# Side-chain changes in a minibinder against a tetratricopeptide repeat protein

Our target was a tetratricopeptide repeat protein from Streptomycetaceae: MRDAEDIDVRGRLHTARELLAEGREREAAELVEYVLAHRTGLPAEDMAGSCGLSARLLALRGEQVRAGLLADLAVWLARSGTPGPCQARAFLDRAHTLHLLGDCEQALACLRTARELAPGHVPAPAPWEEPAQAS

Our starting design was a minibinder of 70 residues: ESFKELAEKAFEFIETSDVTSPEELWSKVKKYLKKLEEVAESPSEFKTTAYDLYEKVLDKIEKIEEEAAQ

This is the structural model for those sequences.
């Protein structure tokens, strides 16, 4: 039996990431919350991706504890039977989350790890990576 | 020592724990996550339980904060 959300999970995650990049945070959060509410049956890499994106959105809303713990969980889930690009994505999501929470040193460490895990497959650097701001 | 028994122990630990720091509580729960991952028969079984434990940690902290505010 087919379930509509199972068929389109990666499409919804992709759309949510695009919405976040456009600053449409509420819409992105609604999509990822739907995916997590129906998490039974998700492949491990999609679960990790959902948690990582959700952590970023939680941090943007000021949910520091939820965001930090969920980003850590996302990295944990990504290491279990997943390919390098999936692990790199989880570390990238954690980097964005930690940056939003003000932990710039750990954010940069996570970013370096993501680049080591999947050289050439990590998305374009986030604006906060540029050395233009005071710490 | 089955996955189900270990998961039940992890949920019980969260419910009865005296720890109030979210980071400390999560750190202790991760010890259960290591064991659960080792005995899980599938990644799906492990990941579902891991997320549920994460949510249980958050629920515990929320209850603690609510009681402190009374």
């Amino acid at each position: 039996m087919r379930d509509a959300e199972d068929i389109d999970v990666r499409g919804r995650l992709h759309t949510a990431r695009e919405l976040l990049a456009e600053g449409r945070e509420r819409e992105a959060a609604e999509l990822v919350e739907y995916v997590l509410a129906h998490r039974t049956g998700l492949p491990a890499e999609d679960m990790a991706g959902s948690c990582g994106l959700s952590a970023r959105l939680l941090a943007l809303r000021g949910e520091q504890v939820r965001a930090g713990l969920l980003a850590d969980l996302a990295v944990w889930l990504a290491r279990s039977g997943t390919p390098g690009p999936c692990q790199a994505r989880a570390f990238l999501d954690r980097a964005h989350t930690l940056h939003l929470l003000g932990d710039c040193e750990q954010a940069l460490a996570c970013l370096r790890t993501a680049r080591e895990l999947a050289p050439g497959h990590v998305p374009a650097p986030a604006p906060w990576e540029e050395p233009a701001q005071a710490s | 020592e089955s996955f189900k028994e270990l998961a039940e122990k992890a949920f019980e630990f969260i419910e009865t724990s005296d720890v109030t720091s979210p980071e400390e509580l999560w750190s202790k729960v991760k010890k259960y996550l290591k064991k659960l991952e080792e005995v899980a028969e599938s990644p799906s079984e492990f990941k579902t339980t891991a997320y549920d434990l994460y949510e249980k940690v958050l629920d515990k902290i929320e209850k603690i904060e609510e009681e402190a505010a009374q």

The site was mostly helical. The target offered a hydrophobic surface that included Leu36, Met47, Leu69, Leu70, Leu73, Trp76 and Leu77, along with charged residues such as Arg66 and Asp72 and a loop running from Arg39 to Pro43. The binder faced it with its second and third helices.

Every structure and binding outcome here was predicted by computer, not measured. Each variant was made from the best design so far, the incumbent, and compared with it.

## Serine in place of Ala50

Given serine in place of Ala50, the binder was predicted to bind about as well as before. This alanine, on the third helix, had only grazed the target's Leu73 and Leu77, and serine only grazed its Ser80. The pose shifted and contacts were traded elsewhere, but neither small side chain seemed to bear much load. The starting design remained the incumbent.

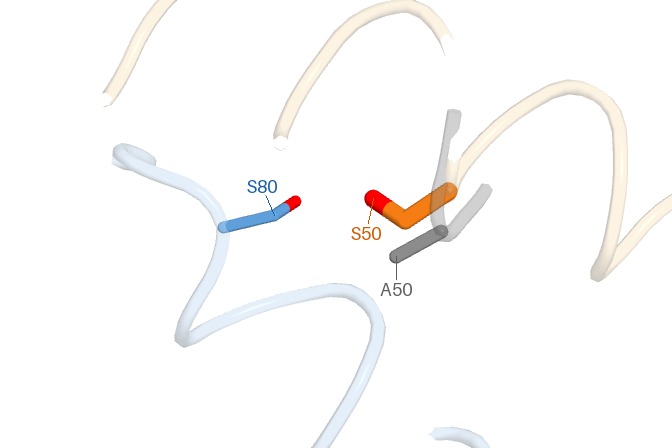
Serine (orange) in place of Ala50 (gray) near the target's Ser80 (blue), with the old binder laid onto the new pose. Here and below, any dashes link polar atoms that lie close in one sampled model; the text goes by what most predictions agree on, which may be fewer bonds.

## Arginine in place of Tyr54

With arginine in place of Tyr54, predicted affinity went sharply down. From the third helix, the tyrosine had rested against the target's Leu69, Leu70 and Leu73 and hydrogen-bonded to the backbone of its Arg66. The variant could not be placed reliably, so we had no new contacts to read. A flexible, charged side chain was probably a poor substitute for a ring among leucines, and the mutation was dropped.

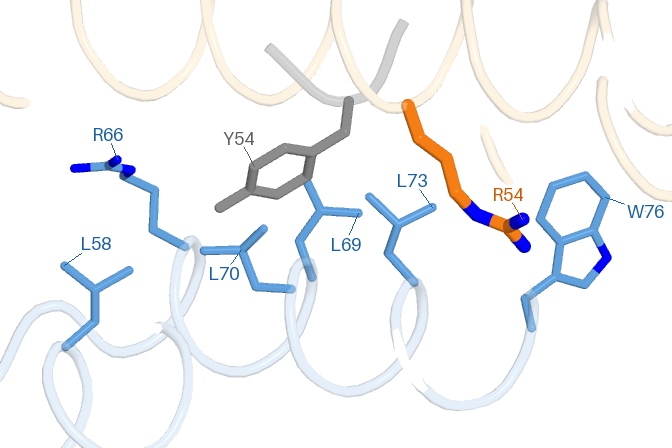
Arginine in place of Tyr54, with target residues including Arg66, Leu69, Leu70 and Leu73.

## Serine in place of Tyr51

The predicted effect of serine in place of Tyr51 on binding was strongly negative. This tyrosine, also on the third helix, had nestled among the target's Leu36, Arg39, Met47, Cys51 and Leu70. Serine merely brushed the target's Ala44, and the binder adopted a different pose. Such a small side chain presumably could not fill the ring's space. The tyrosine stayed.

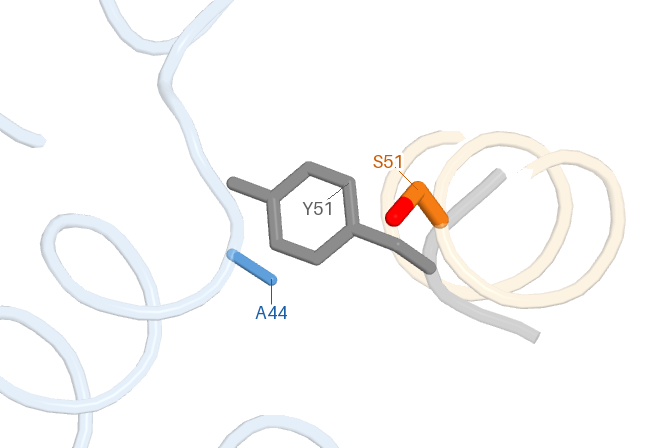
Serine in place of Tyr51 near the target's Ala44, with the old binder laid onto the new pose.

## Phenylalanine in place of Tyr54

Given phenylalanine in place of Tyr54, the binder was expected to bind far worse. All we had removed was a hydroxyl, but with it went the hydrogen bond to the backbone of the target's Arg66. The ring left the target's Leu69 and Leu70 and lay against Leu73, Trp76 and Leu77, while the binder's Tyr51 also lost hold of Leu70. The hydroxyl may have kept the ring in register. The incumbent stood.

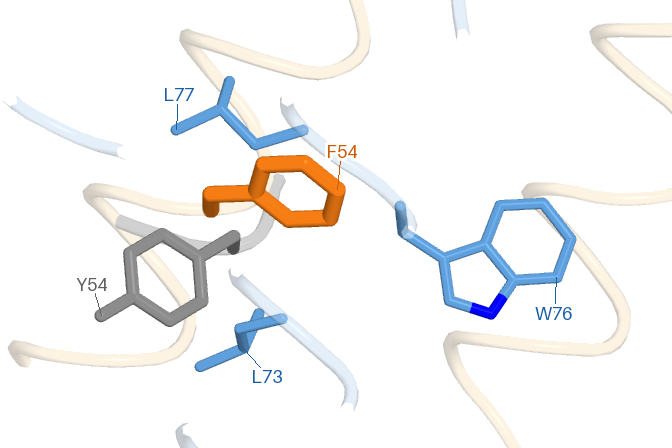
Phenylalanine in place of Tyr54 with the target's Leu73, Trp76 and Leu77, the old binder superimposed on the new pose.

## Methionine in place of Leu33

With methionine in place of Leu33, predicted affinity went up. Both side chains reached from the second helix to the target's Trp76, so the contacts alone did not explain the gain. Methionine is longer and more flexible, and its sulfur interacts favorably with aromatic rings, which may have improved the fit. This variant became the incumbent.

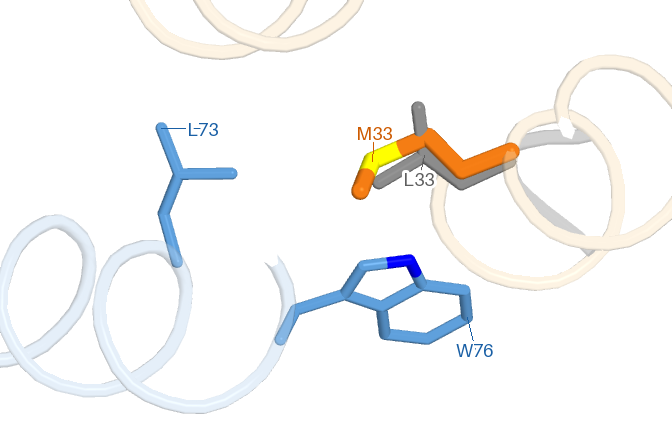
Methionine in place of Leu33, with the target's Leu73 and Trp76.

## Phenylalanine in place of Tyr54, alongside Met33

On this new background, the effect of phenylalanine in place of Tyr54 on modelled binding was again strongly negative. The backbone hydrogen bond disappeared, and the ring once more settled against the target's Leu73, Trp76 and Leu77. The pose shifted, and the binder's Tyr51 parted from the target's Leu36. That strengthened the case for the hydroxyl as an anchor, and tyrosine was retained.

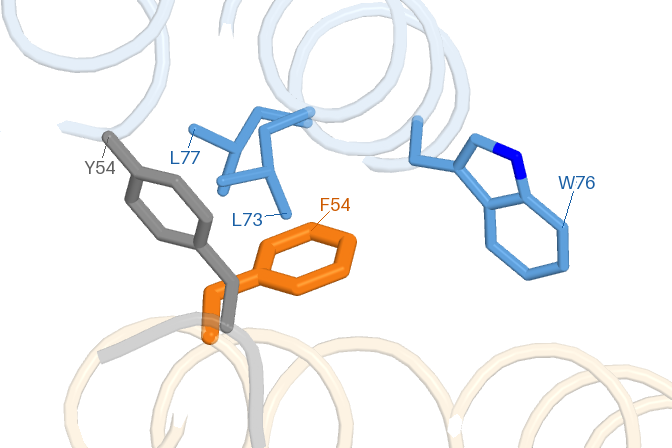
Phenylalanine in place of Tyr54 beside the target's Leu73, Trp76 and Leu77, with the old binder laid onto the new pose.

## Alanine in place of Phe46

Given alanine in place of Phe46, the binder was predicted to bind much as before. The ring, on the third helix, had leaned on the target's Trp76, which alanine scarcely reached. The binder's Glu37 and Ala50 now packed against that tryptophan, while its Lys30 and Lys34 let go and Glu37 lost a hydrogen bond. These exchanges may have cancelled out. The incumbent kept Phe46.

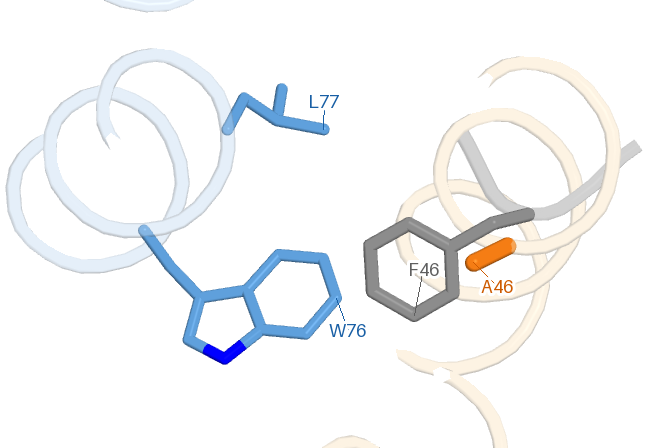
Alanine in place of Phe46, with the target's Trp76 and Leu77.

## Arginine in place of Lys47

With arginine in place of Lys47, computed affinity rose. In the incumbent, this third-helix lysine lay against the target's Ala44, Met47 and Leu77. Arginine kept those contacts and also reached the target's loop, touching Pro43 and hydrogen-bonding to the backbone of Leu42. Since the charge was unchanged, the gain probably came from its longer reach and its broad, hydrogen-donating guanidinium group. The new incumbent carried both Met33 and Arg47.

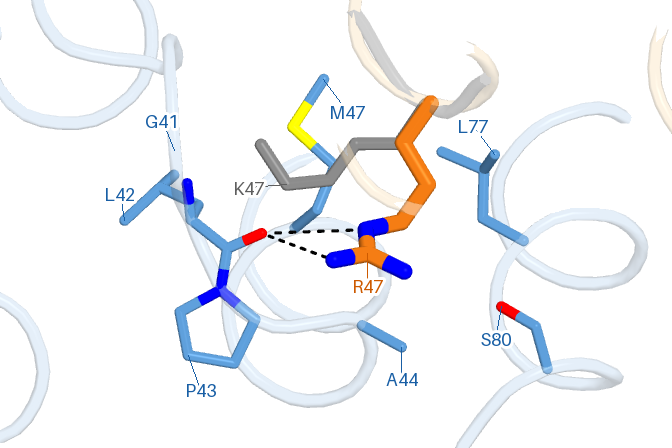
Arginine in place of Lys47, with target residues including Leu42, Pro43, Ala44, Met47 and Leu77.

## Lysine in place of Glu37

The predicted effect of lysine in place of Glu37 on binding was severely negative. In the incumbent, this second-helix glutamate accepted a hydrogen bond from the target's Trp76. Lysine could not do that, and only skimmed the target's Arg79 and Ser80. Elsewhere, the binder's Tyr51 lost contact with the target's Leu70. A positive charge near Arg79 may have compounded the missing bond, and the mutation was discarded.

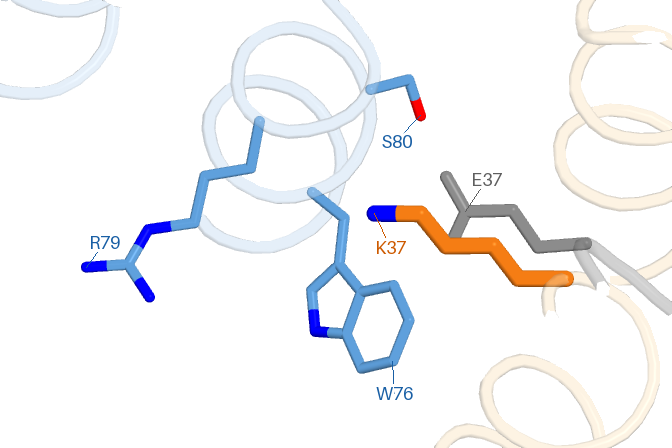
Lysine in place of Glu37, with the target's Trp76, Arg79 and Ser80.

## Alanine in place of Met33

Given alanine in place of Met33, the binder was expected to bind worse. Alanine still touched the target's Trp76, and the binder's Trp26 now did too, so no lost partner explained the decline. A methyl group likely covered less of the ring. Methionine, having now outranked both leucine and alanine, stayed in the incumbent.

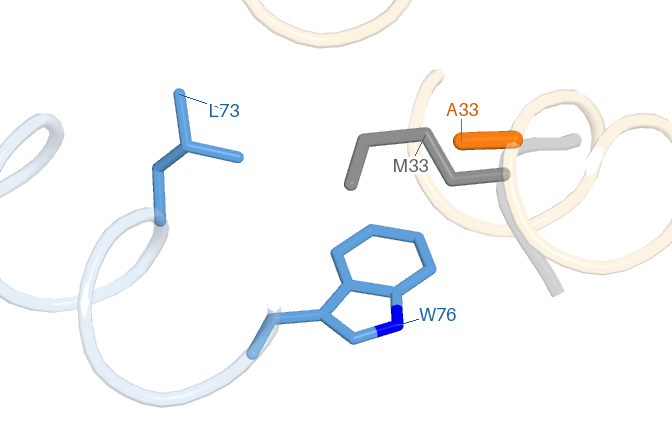
Alanine in place of Met33, with the target's Leu73 and Trp76.

## Threonine in place of Ile61

With threonine in place of Ile61, predicted affinity was essentially flat. Neither residue made lasting contact with the target from this spot on the third helix. Among the changes elsewhere, the binder's Asp59 gained a salt bridge to the target's Arg66, while the binder's Glu62 came near the like charge of the target's Glu63, perhaps offsetting it. The mutation was not carried forward.

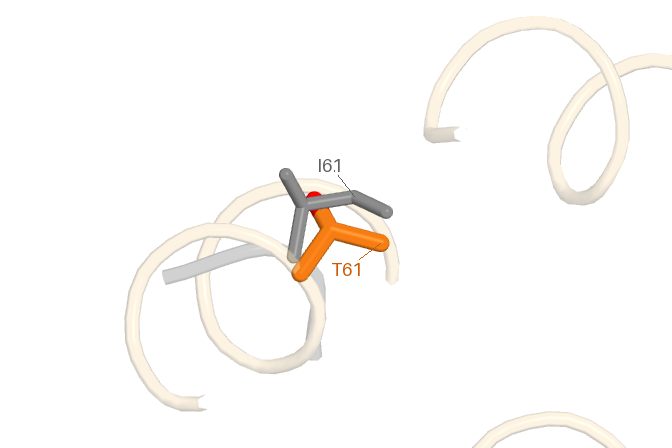
Threonine in place of Ile61, with no target residue close enough to be drawn.

## Tyrosine in place of Pro22

The effect of tyrosine in place of Pro22 on computed binding was roughly neutral. Proline, on the second helix, had sat against the target's Val65, and tyrosine reached both Val65 and Leu69. So an added hydrophobic contact did not automatically make a better design, and the incumbent kept its proline.

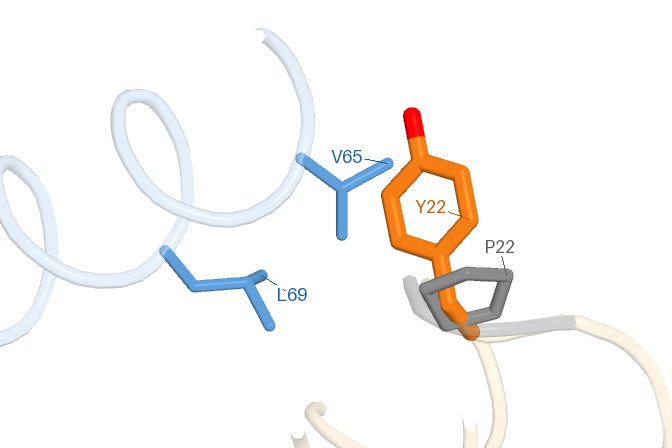
Tyrosine in place of Pro22, with the target's Val65 and Leu69.

## Glycine in place of Glu37

Given glycine in place of Glu37, the binder was predicted to bind less well. Glycine gave up the hydrogen bond to the target's Trp76 and made no stable contact of its own, and the binder's Glu62 lost its salt bridge to the target's Arg66. Glycine may also have loosened the helix. The penalty was smaller than with lysine, consistent with removing a useful charge costing less than reversing it. Glutamate stayed.

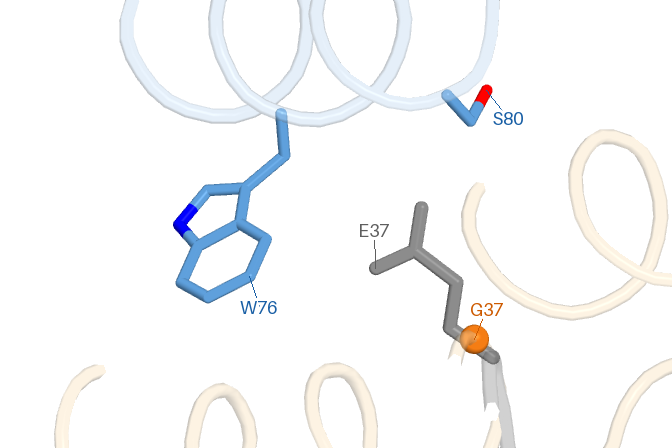
Glycine in place of Glu37, with the target's Trp76 and Ser80.

## Glutamate in place of Tyr51

With glutamate in place of Tyr51, predicted affinity fell steeply. Of the tyrosine's partners on the target, glutamate kept only Met47, though it picked up Leu77. The binder's Glu37 and Arg47 also lost their hydrogen bonds to the target. Together with the serine result, this suggested that the largely nonpolar patch needed a large, uncharged side chain. The incumbent was unchanged.

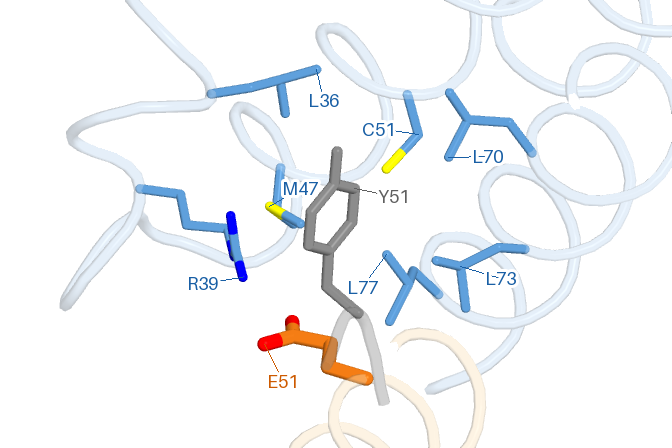
Glutamate in place of Tyr51, with target residues including Leu36, Arg39, Met47, Cys51, Leu70 and Leu77.

## Lysine in place of Glu62

The predicted effect of lysine in place of Glu62 on binding was about neutral. This third-helix glutamate had formed a salt bridge with the target's Arg66, whereas lysine found no lasting partner. Salt bridges often contribute little when water competes for the charges, which may have been the case here. The mutation was not kept.

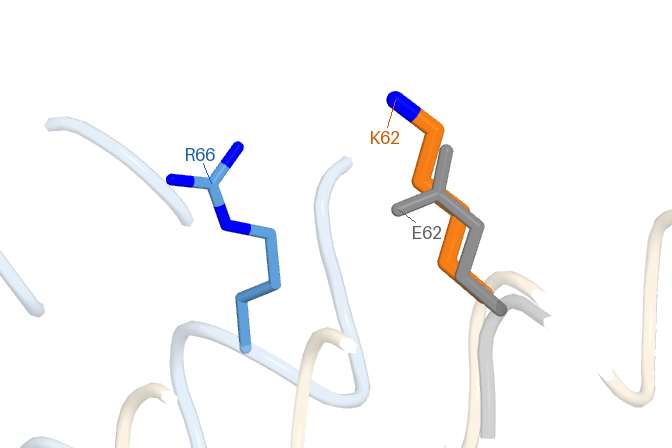
Lysine in place of Glu62, with the target's Arg66.

## Lysine in place of Trp26

Given lysine in place of Trp26, the binder was expected to bind far worse. From the second helix, tryptophan had covered the target's Leu69 and Leu73 and hydrogen-bonded to its Asp72. Lysine held only Leu69, and the binder's Lys30 lost its salt bridge to Asp72. New packing by the binder's Tyr51 and Leu58 did not compensate. The indole apparently mattered as a broad surface with a well-placed donor, and tryptophan remained.

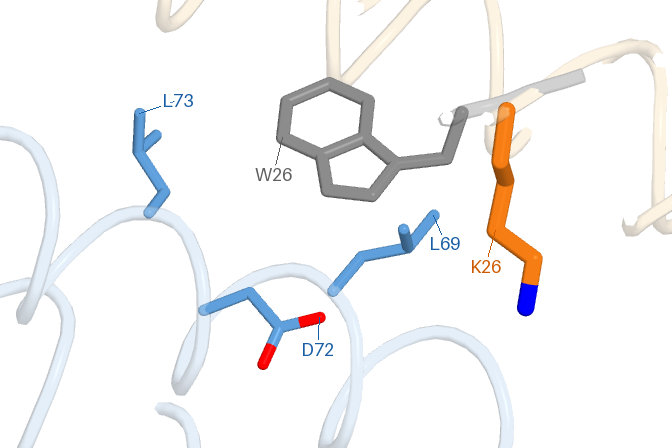
Lysine in place of Trp26, with the target's Leu69, Asp72 and Leu73.

## Aspartate in place of Glu62

With aspartate in place of Glu62, modelled affinity stayed about level. The shorter side chain kept the charge but lost the salt bridge to the target's Arg66. As with lysine, that bridge appeared dispensable, and the incumbent stood.

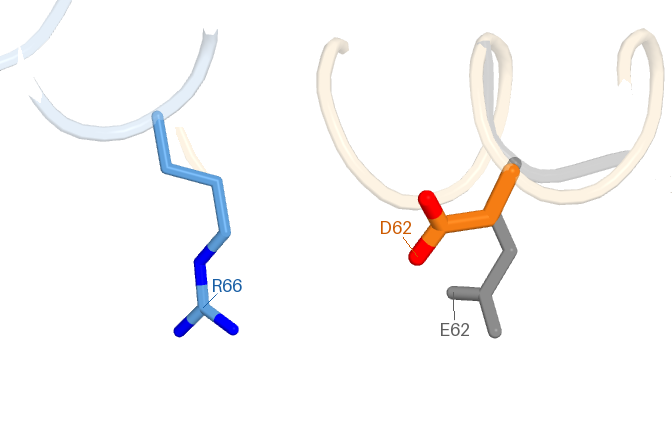
Aspartate in place of Glu62, with the target's Arg66.

## Methionine in place of Leu33 and arginine in place of Lys47

The best design overall carried these two mutations: ESFKELAEKAFEFIETSDVTSPEELWSKVKKYMKKLEEVAESPSEFRTTAYDLYEKVLDKIEKIEEEAAQ

Its predicted binding was far better than that of the starting design, and its interface was modelled with confidence.

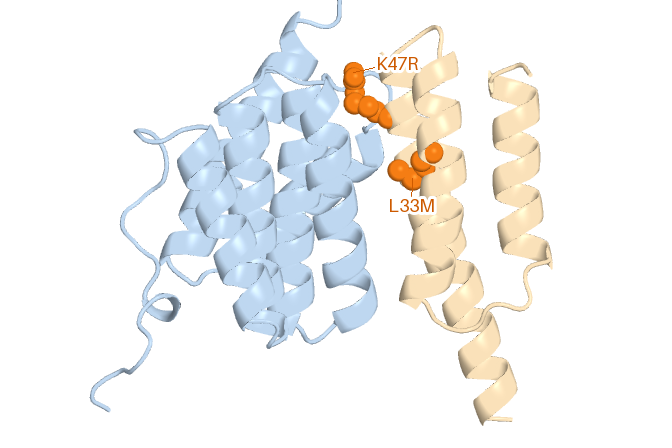
The whole final complex, with the target pale blue, the binder pale orange, and the binder's Met33 and Arg47 as orange spheres.

So what did this target want? The predictions favored aromatic residues at binder positions 26, 51 and 54. Trp26 and Tyr54 each combined packing against the target's leucines with a hydrogen bond, while Tyr51 filled the patch around the target's Met47. Around that core, they favored methionine at 33 against the target's Trp76, glutamate at 37 to accept that tryptophan's hydrogen bond, and arginine at 47 to reach the target's loop backbone.

Binder positions 22, 46, 50, 61 and 62 tolerated the mutations tried, without gain. The predictions argued against trading the core aromatics for charged or small polar residues, removing the hydroxyl of Tyr54, shrinking position 33 to alanine, and removing or reversing the negative charge at 37.